User: The target is an exonuclease domain-containing protein from Pseudomonas.

Target sequence: MEEMEIIEIGATLVAAADARELDHFQRFVRPVRRPLLTHFCRDLTHISQANVDGAAHLDTVWEAFERWLAQHRPRLAGWASWGDYDRRQLEQEWRQHGLTSQLSEVPHVNLKQRFGEVRQLPRPVGLNAALQLAGMSFQGQQHRALEDARNTARLLPLVLPVEH

Starting minibinder: MLELILIFASAVYYYNLERFLERVRERVRELEAKTPREAYEKFEKLIREEDEDDFDEEIMYDFLRFLLDHYDDDESVEEVLERFLEEERR

Predicted structure:
């Protein structure tokens, strides 16, 4: 598990009823163990060395995220991601850095799994494929954290019940 | 009352291509398959029925697609895997 580090965090906070965005969070994260990004990483993520060199390390960024999230905590009903990797990666980072999270206090939903179940797919699919199945196209730059989160949110009305 | 859901994503930096590819090898070995046909069938079933690691999603679907190109071949899964990893190294 020490083969990788988070270098960007992105989140969109949406209304459960209609997935309308009310707020967002985005920060680059400066890697500690391997501060120089490889060519492959820069190509895939479109994150530059300058972006991470100018960023705080994960513990500081996570404090900012938790402070931001706290403004919304009384209304937070849950959190979600495309697949379970983000939850498992966050739990690993929490343990390694002695961090705690308000996210552990609410349910997590694996939207990749949920979308596959609702659509009766033979297998779960990636975010871009799921958007295409829903008649949509990916908006923005794929593999950037906030853009991934926002595109994931666009699928939320298709997989979660609408409150009346 | 307005209830909110947080949608979270991250971008992850993999330090070492060789270690990343070794994780792909480990995932493939867990299939315990000898032929590309068997590997494809087990891998597709695993994806359908189990929670998968998201950071591997695209590369594992790329490997699944690669297995389909070799579905009826008489070579071992290990031979197919090595060719796939060589292409990814480029």
């Amino acid at each position: 598990m020490e083969e990788m580090e988070i270098i960007e965090i992105g989140a969109t906070l949406v209304a459960a009823a209609d997935a309308r965005e009310l707020d967002h969070f985005q920060r680059f994260v400066r890697p500690v163990r391997r501060p120089l990004l490889t060519h492959f990483c820069r190509d895939l993520t479109h994150i530059s060395q300058a972006n991470v060199d100018g960023a705080a390390h994960l513990d500081t960024v996570w404090e900012a995220f938790e402070r931001w999230l706290a403004q919304h905590r009384p209304r937070l009903a849950g959190w979600a991601s495309w697949g379970d990797y983000d939850r498992r990666q966050l739990e690993q980072e929490w343990r390694q850095h002695g961090l705690t999270s308000q996210l552990s206090e609410v349910p997590h939903v694996n939207l990749k799994q949920r979308f596959g179940e609702v659509r009766q797919l033979p297998r779960p699919v990636g975010l871009n494929a799921a958007l295409q199945l829903a008649g949509m196209s990916f908006q923005g730059q794929q593999h950037r954290a906030l853009e991934d989160a926002r595109n994931t949110a666009r699928l939320l009305p298709l997989v979660l019940p609408v409150e009346h | 009352m307005l209830e909110l859901i947080l949608i979270f994503a991250s971008a992850v930096y993999y330090y070492n291509l060789e270690r990343f590819l070794e994780r792909v090898r480990e995932r493939v070995r867990e299939l315990e398959a000898k032929t590309p046909r068997e590997a494809y069938e087990k891998f597709e079933k695993l994806i359908r029925e189990e929670d998968e690691d998201d950071f591997d999603e695209e590369i594992m679907y790329d490997f699944l697609r690669f297995l389909l190109d070799h579905y009826d071949d008489d070579e071992s899964v290990e031979e197919v895997l090595e060719r796939f990893l060589e292409e990814e190294r480029r």

Advisor: Every structure and binding outcome here is computed, not measured.

User: With binder mutations isoleucine 7 to valine and aspartate 53 to glutamate, is predicted binding stronger or weaker?

Advisor: Neither, so the starting design remains the template, the best so far. Val7 keeps isoleucine's contacts with target Thr12, Ala149, Thr152 and Ala153. Position 53 loses its salt bridge to target Arg88 at no apparent cost.

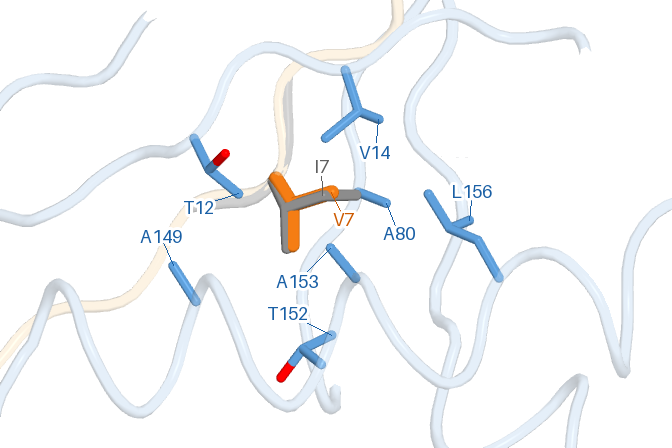
Isoleucine 7 to valine near target Thr12 and Ala149, with the old side chain gray, the new orange and target residues blue. Here and below, any dashes link polar atoms that lie close in one sampled model; the text counts only contacts that most of the models share.

User: Are glutamate 3 to arginine, phenylalanine 8 to isoleucine and tyrosine 15 to glycine tolerated?

Advisor: Yes, with predicted affinity about unchanged. Ile8 stays against target Phe65, Trp79 and Leu90. Gly15 gives up tyrosine's packing but keeps its backbone hydrogen bond to target Glu3. Opposing effects could be cancelling. The template stays.

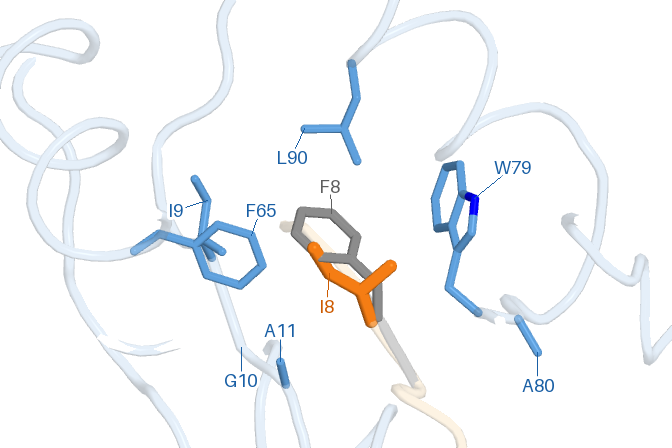
Phenylalanine 8 to isoleucine, with target Phe65, Trp79 and Leu90.

User: Tag arginine 48 to isoleucine, aspartate 53 to glutamate and leucine 64 to phenylalanine: better, worse or tie?

Advisor: A predicted tie, so none is kept. Position 48 trades target Arg123 for Pro122, while Glu53 and Phe64 make no lasting contact.

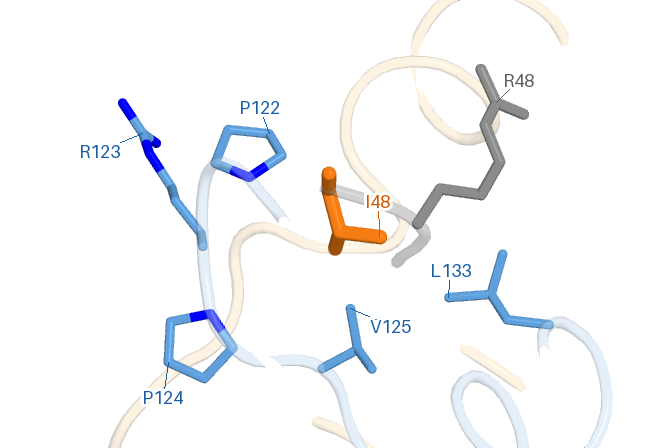
Arginine 48 to isoleucine near target Pro122 and Arg123, with the old binder overlaid on the new pose.

User: Your verdict on aspartate 54 to phenylalanine with glutamate 57 to tyrosine: tighter, looser or the same?

Advisor: The same, as modelled, and the template stands. Position 54 loses a faint contact with target Trp82, and Tyr57 only grazes target Met4, so neither ring finds a pocket.

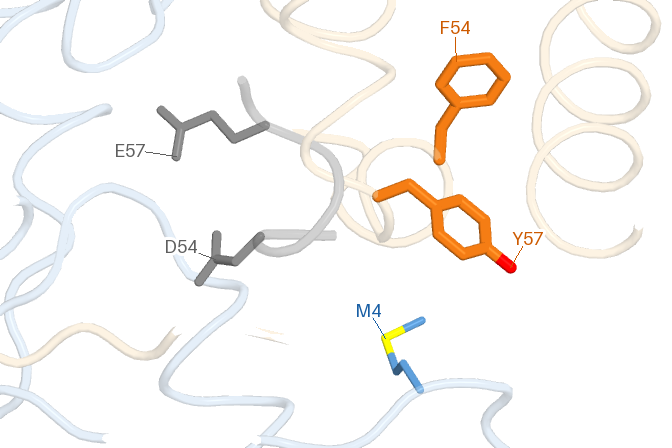
Aspartate 54 to phenylalanine and glutamate 57 to tyrosine, with target Met4 and the old binder overlaid on the new pose.

User: Do leucine 2 to isoleucine and leucine 4 to methionine make a stronger or weaker binder?

Advisor: Neither; predicted binding is equivalent, and the template stays. Ile2 still touches target Ala15, and Met4, similarly hydrophobic to leucine, covers the same target Leu13, Leu22, His72 and Arg75.

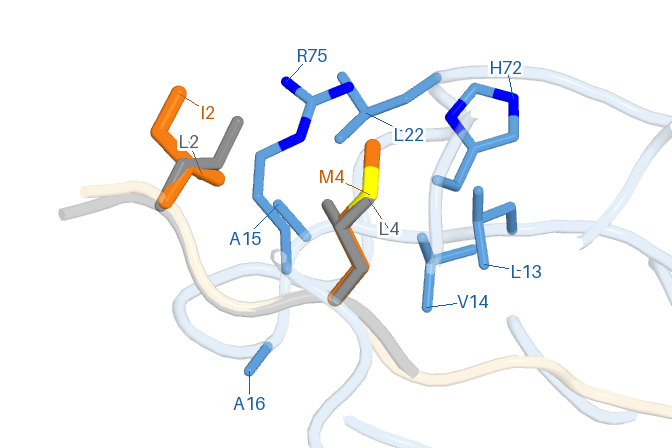
Leucine 2 to isoleucine and leucine 4 to methionine, with target Leu13, Ala15 and Leu22.

User: Does affinity survive leucine 4 to phenylalanine, isoleucine 5 to valine and glutamate 58 to glutamine?

Advisor: Yes, it is predicted to hold level. Phe4 keeps leucine's partners, suggesting room for varied hydrophobic shapes. Val5 retains its backbone bond to target Val14 and adds target Leu156, while Gln58 loses only a marginal contact. None is carried forward.

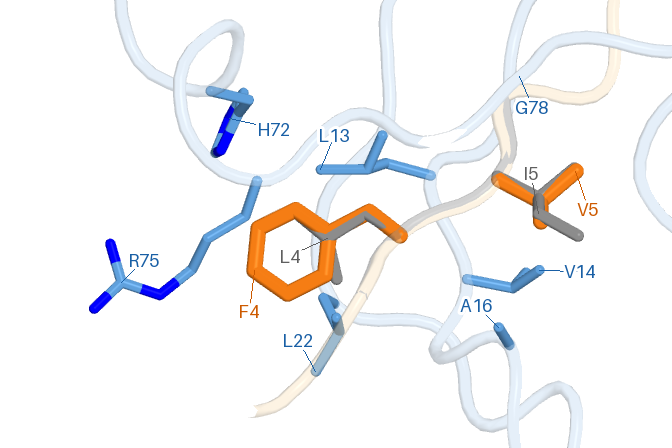
Leucine 4 to phenylalanine and isoleucine 5 to valine, with target Leu13, Val14 and Leu22.

User: Better, worse or tie for glutamate 3 to isoleucine, alanine 9 to valine and tyrosine 14 to phenylalanine?

Advisor: Worse in the predictions, so the template holds. Binder Ala9 sits against target Ala145, Asp148 and Ala149, where branched valine may not fit. However, this mutant cannot be placed reliably on the target, so its contacts cannot identify the cause.

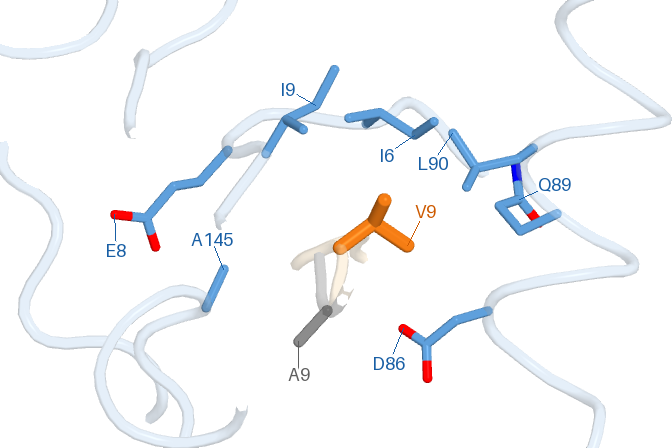
Alanine 9 to valine, with target Ile9, Asp86 and Ala145.

User: Tighter, looser or the same with phenylalanine 8 to isoleucine and phenylalanine 55 to histidine?

Advisor: Far tighter, as predicted, and this mutant becomes the template. Ile8 keeps the hydrophobic pocket of target Phe65, Trp79 and Leu90, trading target Trp62 and Asp86 for Ala11. His55 keeps target Tyr85 and adds Met4. Ile8 also appears in an earlier tie, so either His55 matters or those earlier companions mask a benefit.

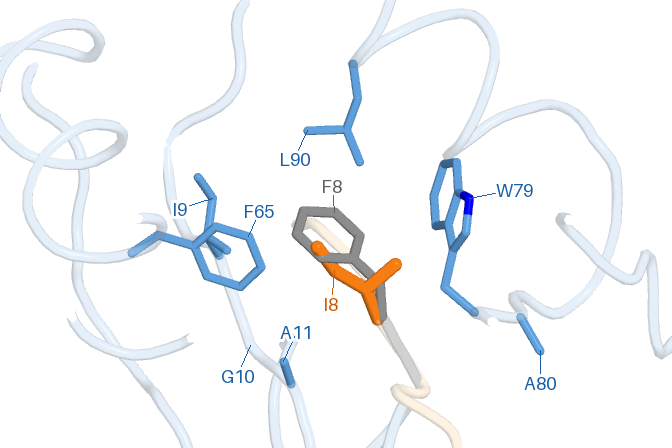
Phenylalanine 8 to isoleucine, with target Ala11, Phe65 and Trp79.

User: Is the mutant with tyrosine 15 to phenylalanine, aspartate 53 to alanine and phenylalanine 66 to methionine stronger or weaker?

Advisor: Far weaker by prediction, and it is dropped. Template Tyr15 lies along target residues 2 to 5 and hydrogen-bonds to target Arg33, while Phe66 covers target His39, Phe40 and Asp43. None of the three replacements holds a contact. Since an earlier mutant tolerates Gly15, the missing hydroxyl alone seems an insufficient explanation.

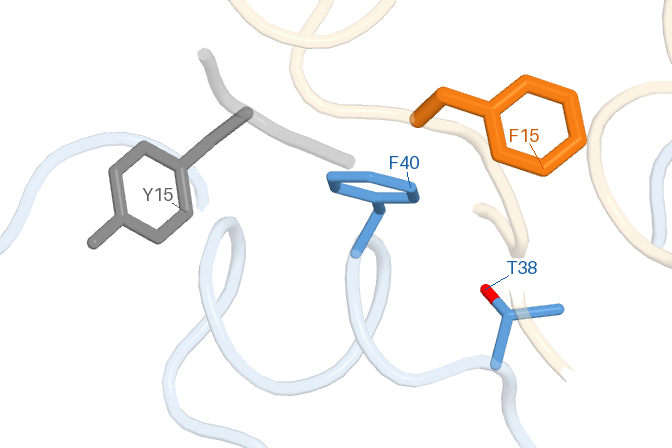
Tyrosine 15 to phenylalanine, with target Thr38 and Phe40 and the old binder overlaid on the new pose.

User: Are isoleucine 5 to threonine, valine 12 to isoleucine and arginine 19 to leucine tolerated?

Advisor: No, predicted affinity falls sharply, and the template stays. Thr5 keeps its backbone bond but loses packing against target Ala16, Ala77 and Gly78. Ile12 retains only target Met4, and uncharged Leu19 loses the salt bridge to target Glu3. Any of these could contribute.

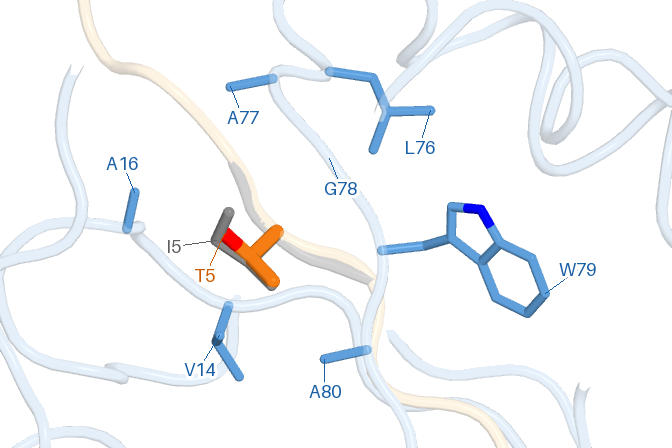
Isoleucine 5 to threonine, with target Ala16, Ala77 and Gly78.

User: How would you tag isoleucine 7 to tyrosine with aspartate 62 to asparagine: better, worse or tie?

Advisor: Far worse, as computed, so neither is kept. Tyr7 reaches additional target residues, including Val14, Ala80 and Leu111, but that may reflect crowding by the ring. Asn62 also loses aspartate's contacts with target Phe40 and Leu44.

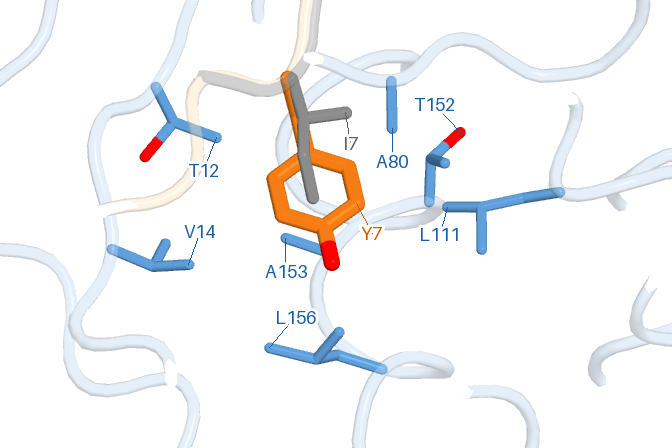
Isoleucine 7 to tyrosine, with target Val14, Ala80 and Leu111.

User: What is the verdict on alanine 9 to serine with tyrosine 13 to glutamine?

Advisor: Tighter in the predictions, giving a new template. Ser9 is still small and stays against target Ala145 and Ala149. Gln13 sheds tyrosine's contacts with target Leu36, Leu37 and Thr38 but adds hydrogen bonds to target Glu5 and the Arg34 backbone. Polar bonding may suit this charged patch, though neither mutation is tested alone.

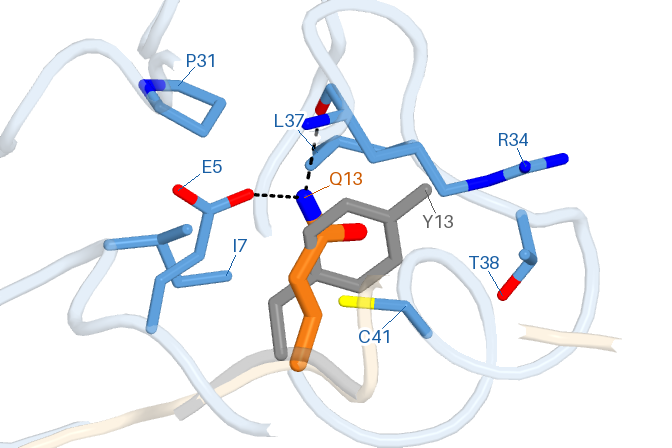
Tyrosine 13 to glutamine, with target Glu5, Arg34 and Cys41.

User: Stronger or weaker with serine 10 to leucine and tyrosine 14 to proline?

Advisor: Neither; modelled binding matches the template, which stays. Leu10 exchanges a side-chain hydrogen bond to target Asp86 for packing that includes target Ile9, Gln89 and Leu90, perhaps an even trade. Pro14 still touches target Met4.

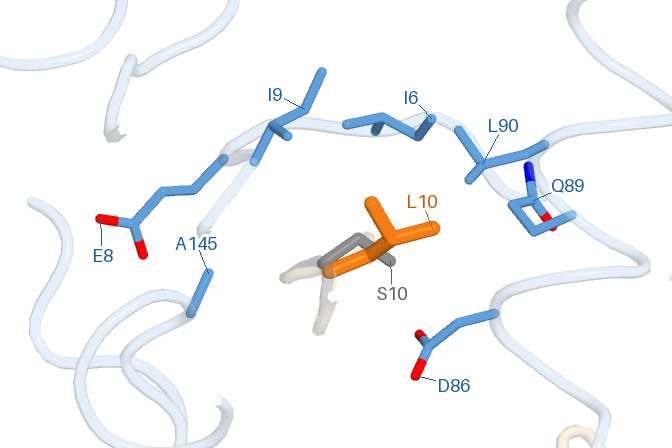
Serine 10 to leucine, with target Ile9, Asp86 and Leu90.

User: Can the binder take leucine 4 to tryptophan, serine 9 to methionine and tyrosine 14 to tryptophan without losing affinity?

Advisor: No, the predicted loss is large, and the template remains. The binder's strand appears to slip by one residue: Met9 takes Ile8's pocket, Trp4 takes Glu3's backbone bond to target Ala16, and Trp14 takes Gln13's to target Glu5. The added bulk may not fit the original alignment.

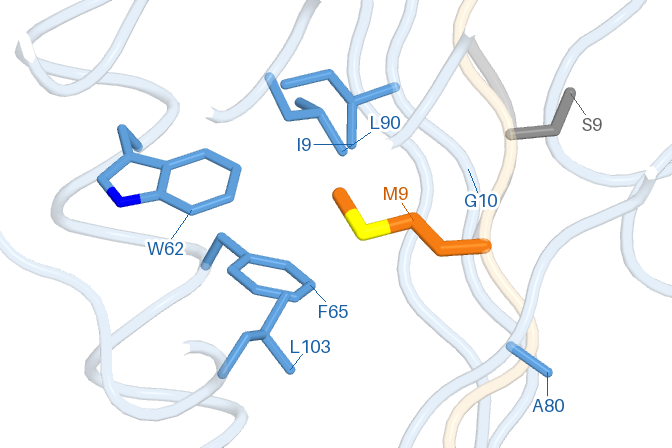
Serine 9 to methionine, with target Trp62, Phe65 and Leu90.

User: Better, worse or tie for isoleucine 5 to arginine, serine 10 to leucine and aspartate 62 to tyrosine?

Advisor: Better by prediction, and all three enter the template. Arg5 keeps the backbone bond to target Val14, and its long side chain reaches target Leu160. Tyr62 retains target Phe40 and Leu44 and adds His143. Leu10 packs as in its earlier tie, hinting that the other mutations contribute.

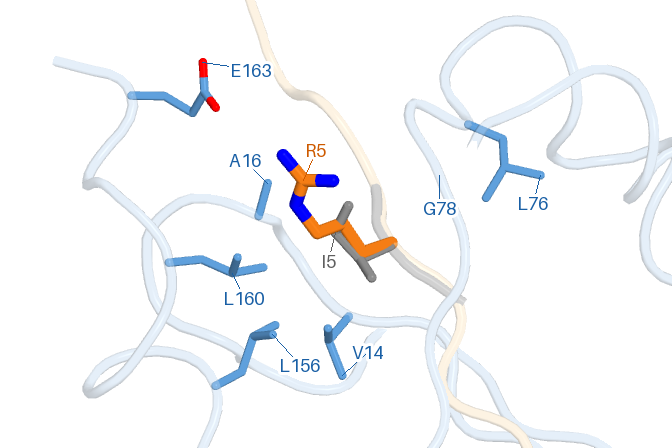
Isoleucine 5 to arginine, with target Val14, Leu160 and Glu163.

User: Do tyrosine 14 to proline and glutamate 87 to leucine leave binding tighter, looser or the same?

Advisor: The same, as computed, so neither is adopted. Pro14 keeps target Met4 but loses target Glu3, suggesting the aromatic ring is dispensable. Position 87 has no stable contact either way.

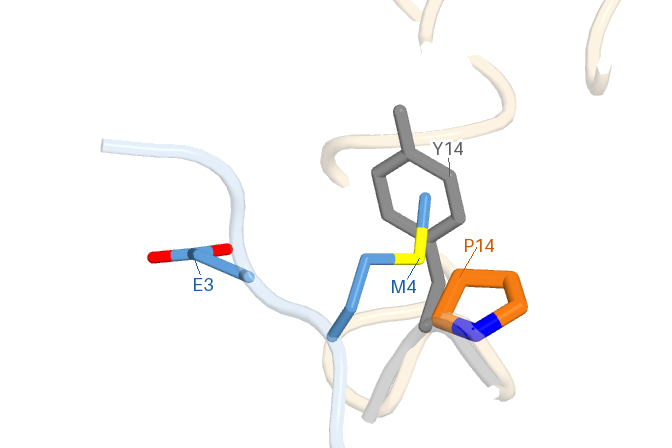
Tyrosine 14 to proline, with target Glu3 and Met4.

User: Which design is best overall?

Advisor: The template carrying Arg5, Ile8, Ser9, Leu10, Gln13, His55 and Tyr62. It is predicted to bind far better than the start, with a confidently modelled interface.

Its sequence: MLELRLIISLAVQYYNLERFLERVRERVRELEAKTPREAYEKFEKLIREEDEDDHDEEIMYYFLRFLLDHYDDDESVEEVLERFLEEERR

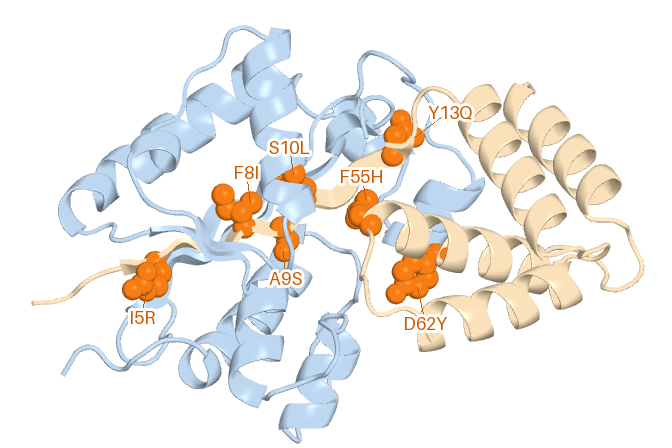
The final complex, with the target pale blue, the binder pale orange and side chains that differ from the start as orange spheres.

User: What does this target want from a binder?

Advisor: The predictions favor an extended strand, roughly binder residues 3 to 15, hydrogen-bonded to the target's backbone. Along it they favor hydrophobic side chains at 4, 6 and 8, a modest aliphatic one at 7 and a small one at 9. Arg5, Leu10 and Gln13 belong to improved mutants, though none is isolated, and position 14 accepts even proline.

Beyond the strand, the favored design sets Arg19 against target Glu3, His55 against target Met4 and Tyr85, and aromatic Tyr62 and Phe66 around target Phe40.

Judging from combined mutations, the predictions disfavor bulk at binder positions 7 and 9, anything that shifts the strand's alignment, and losing the contacts around target Glu3 and Phe40.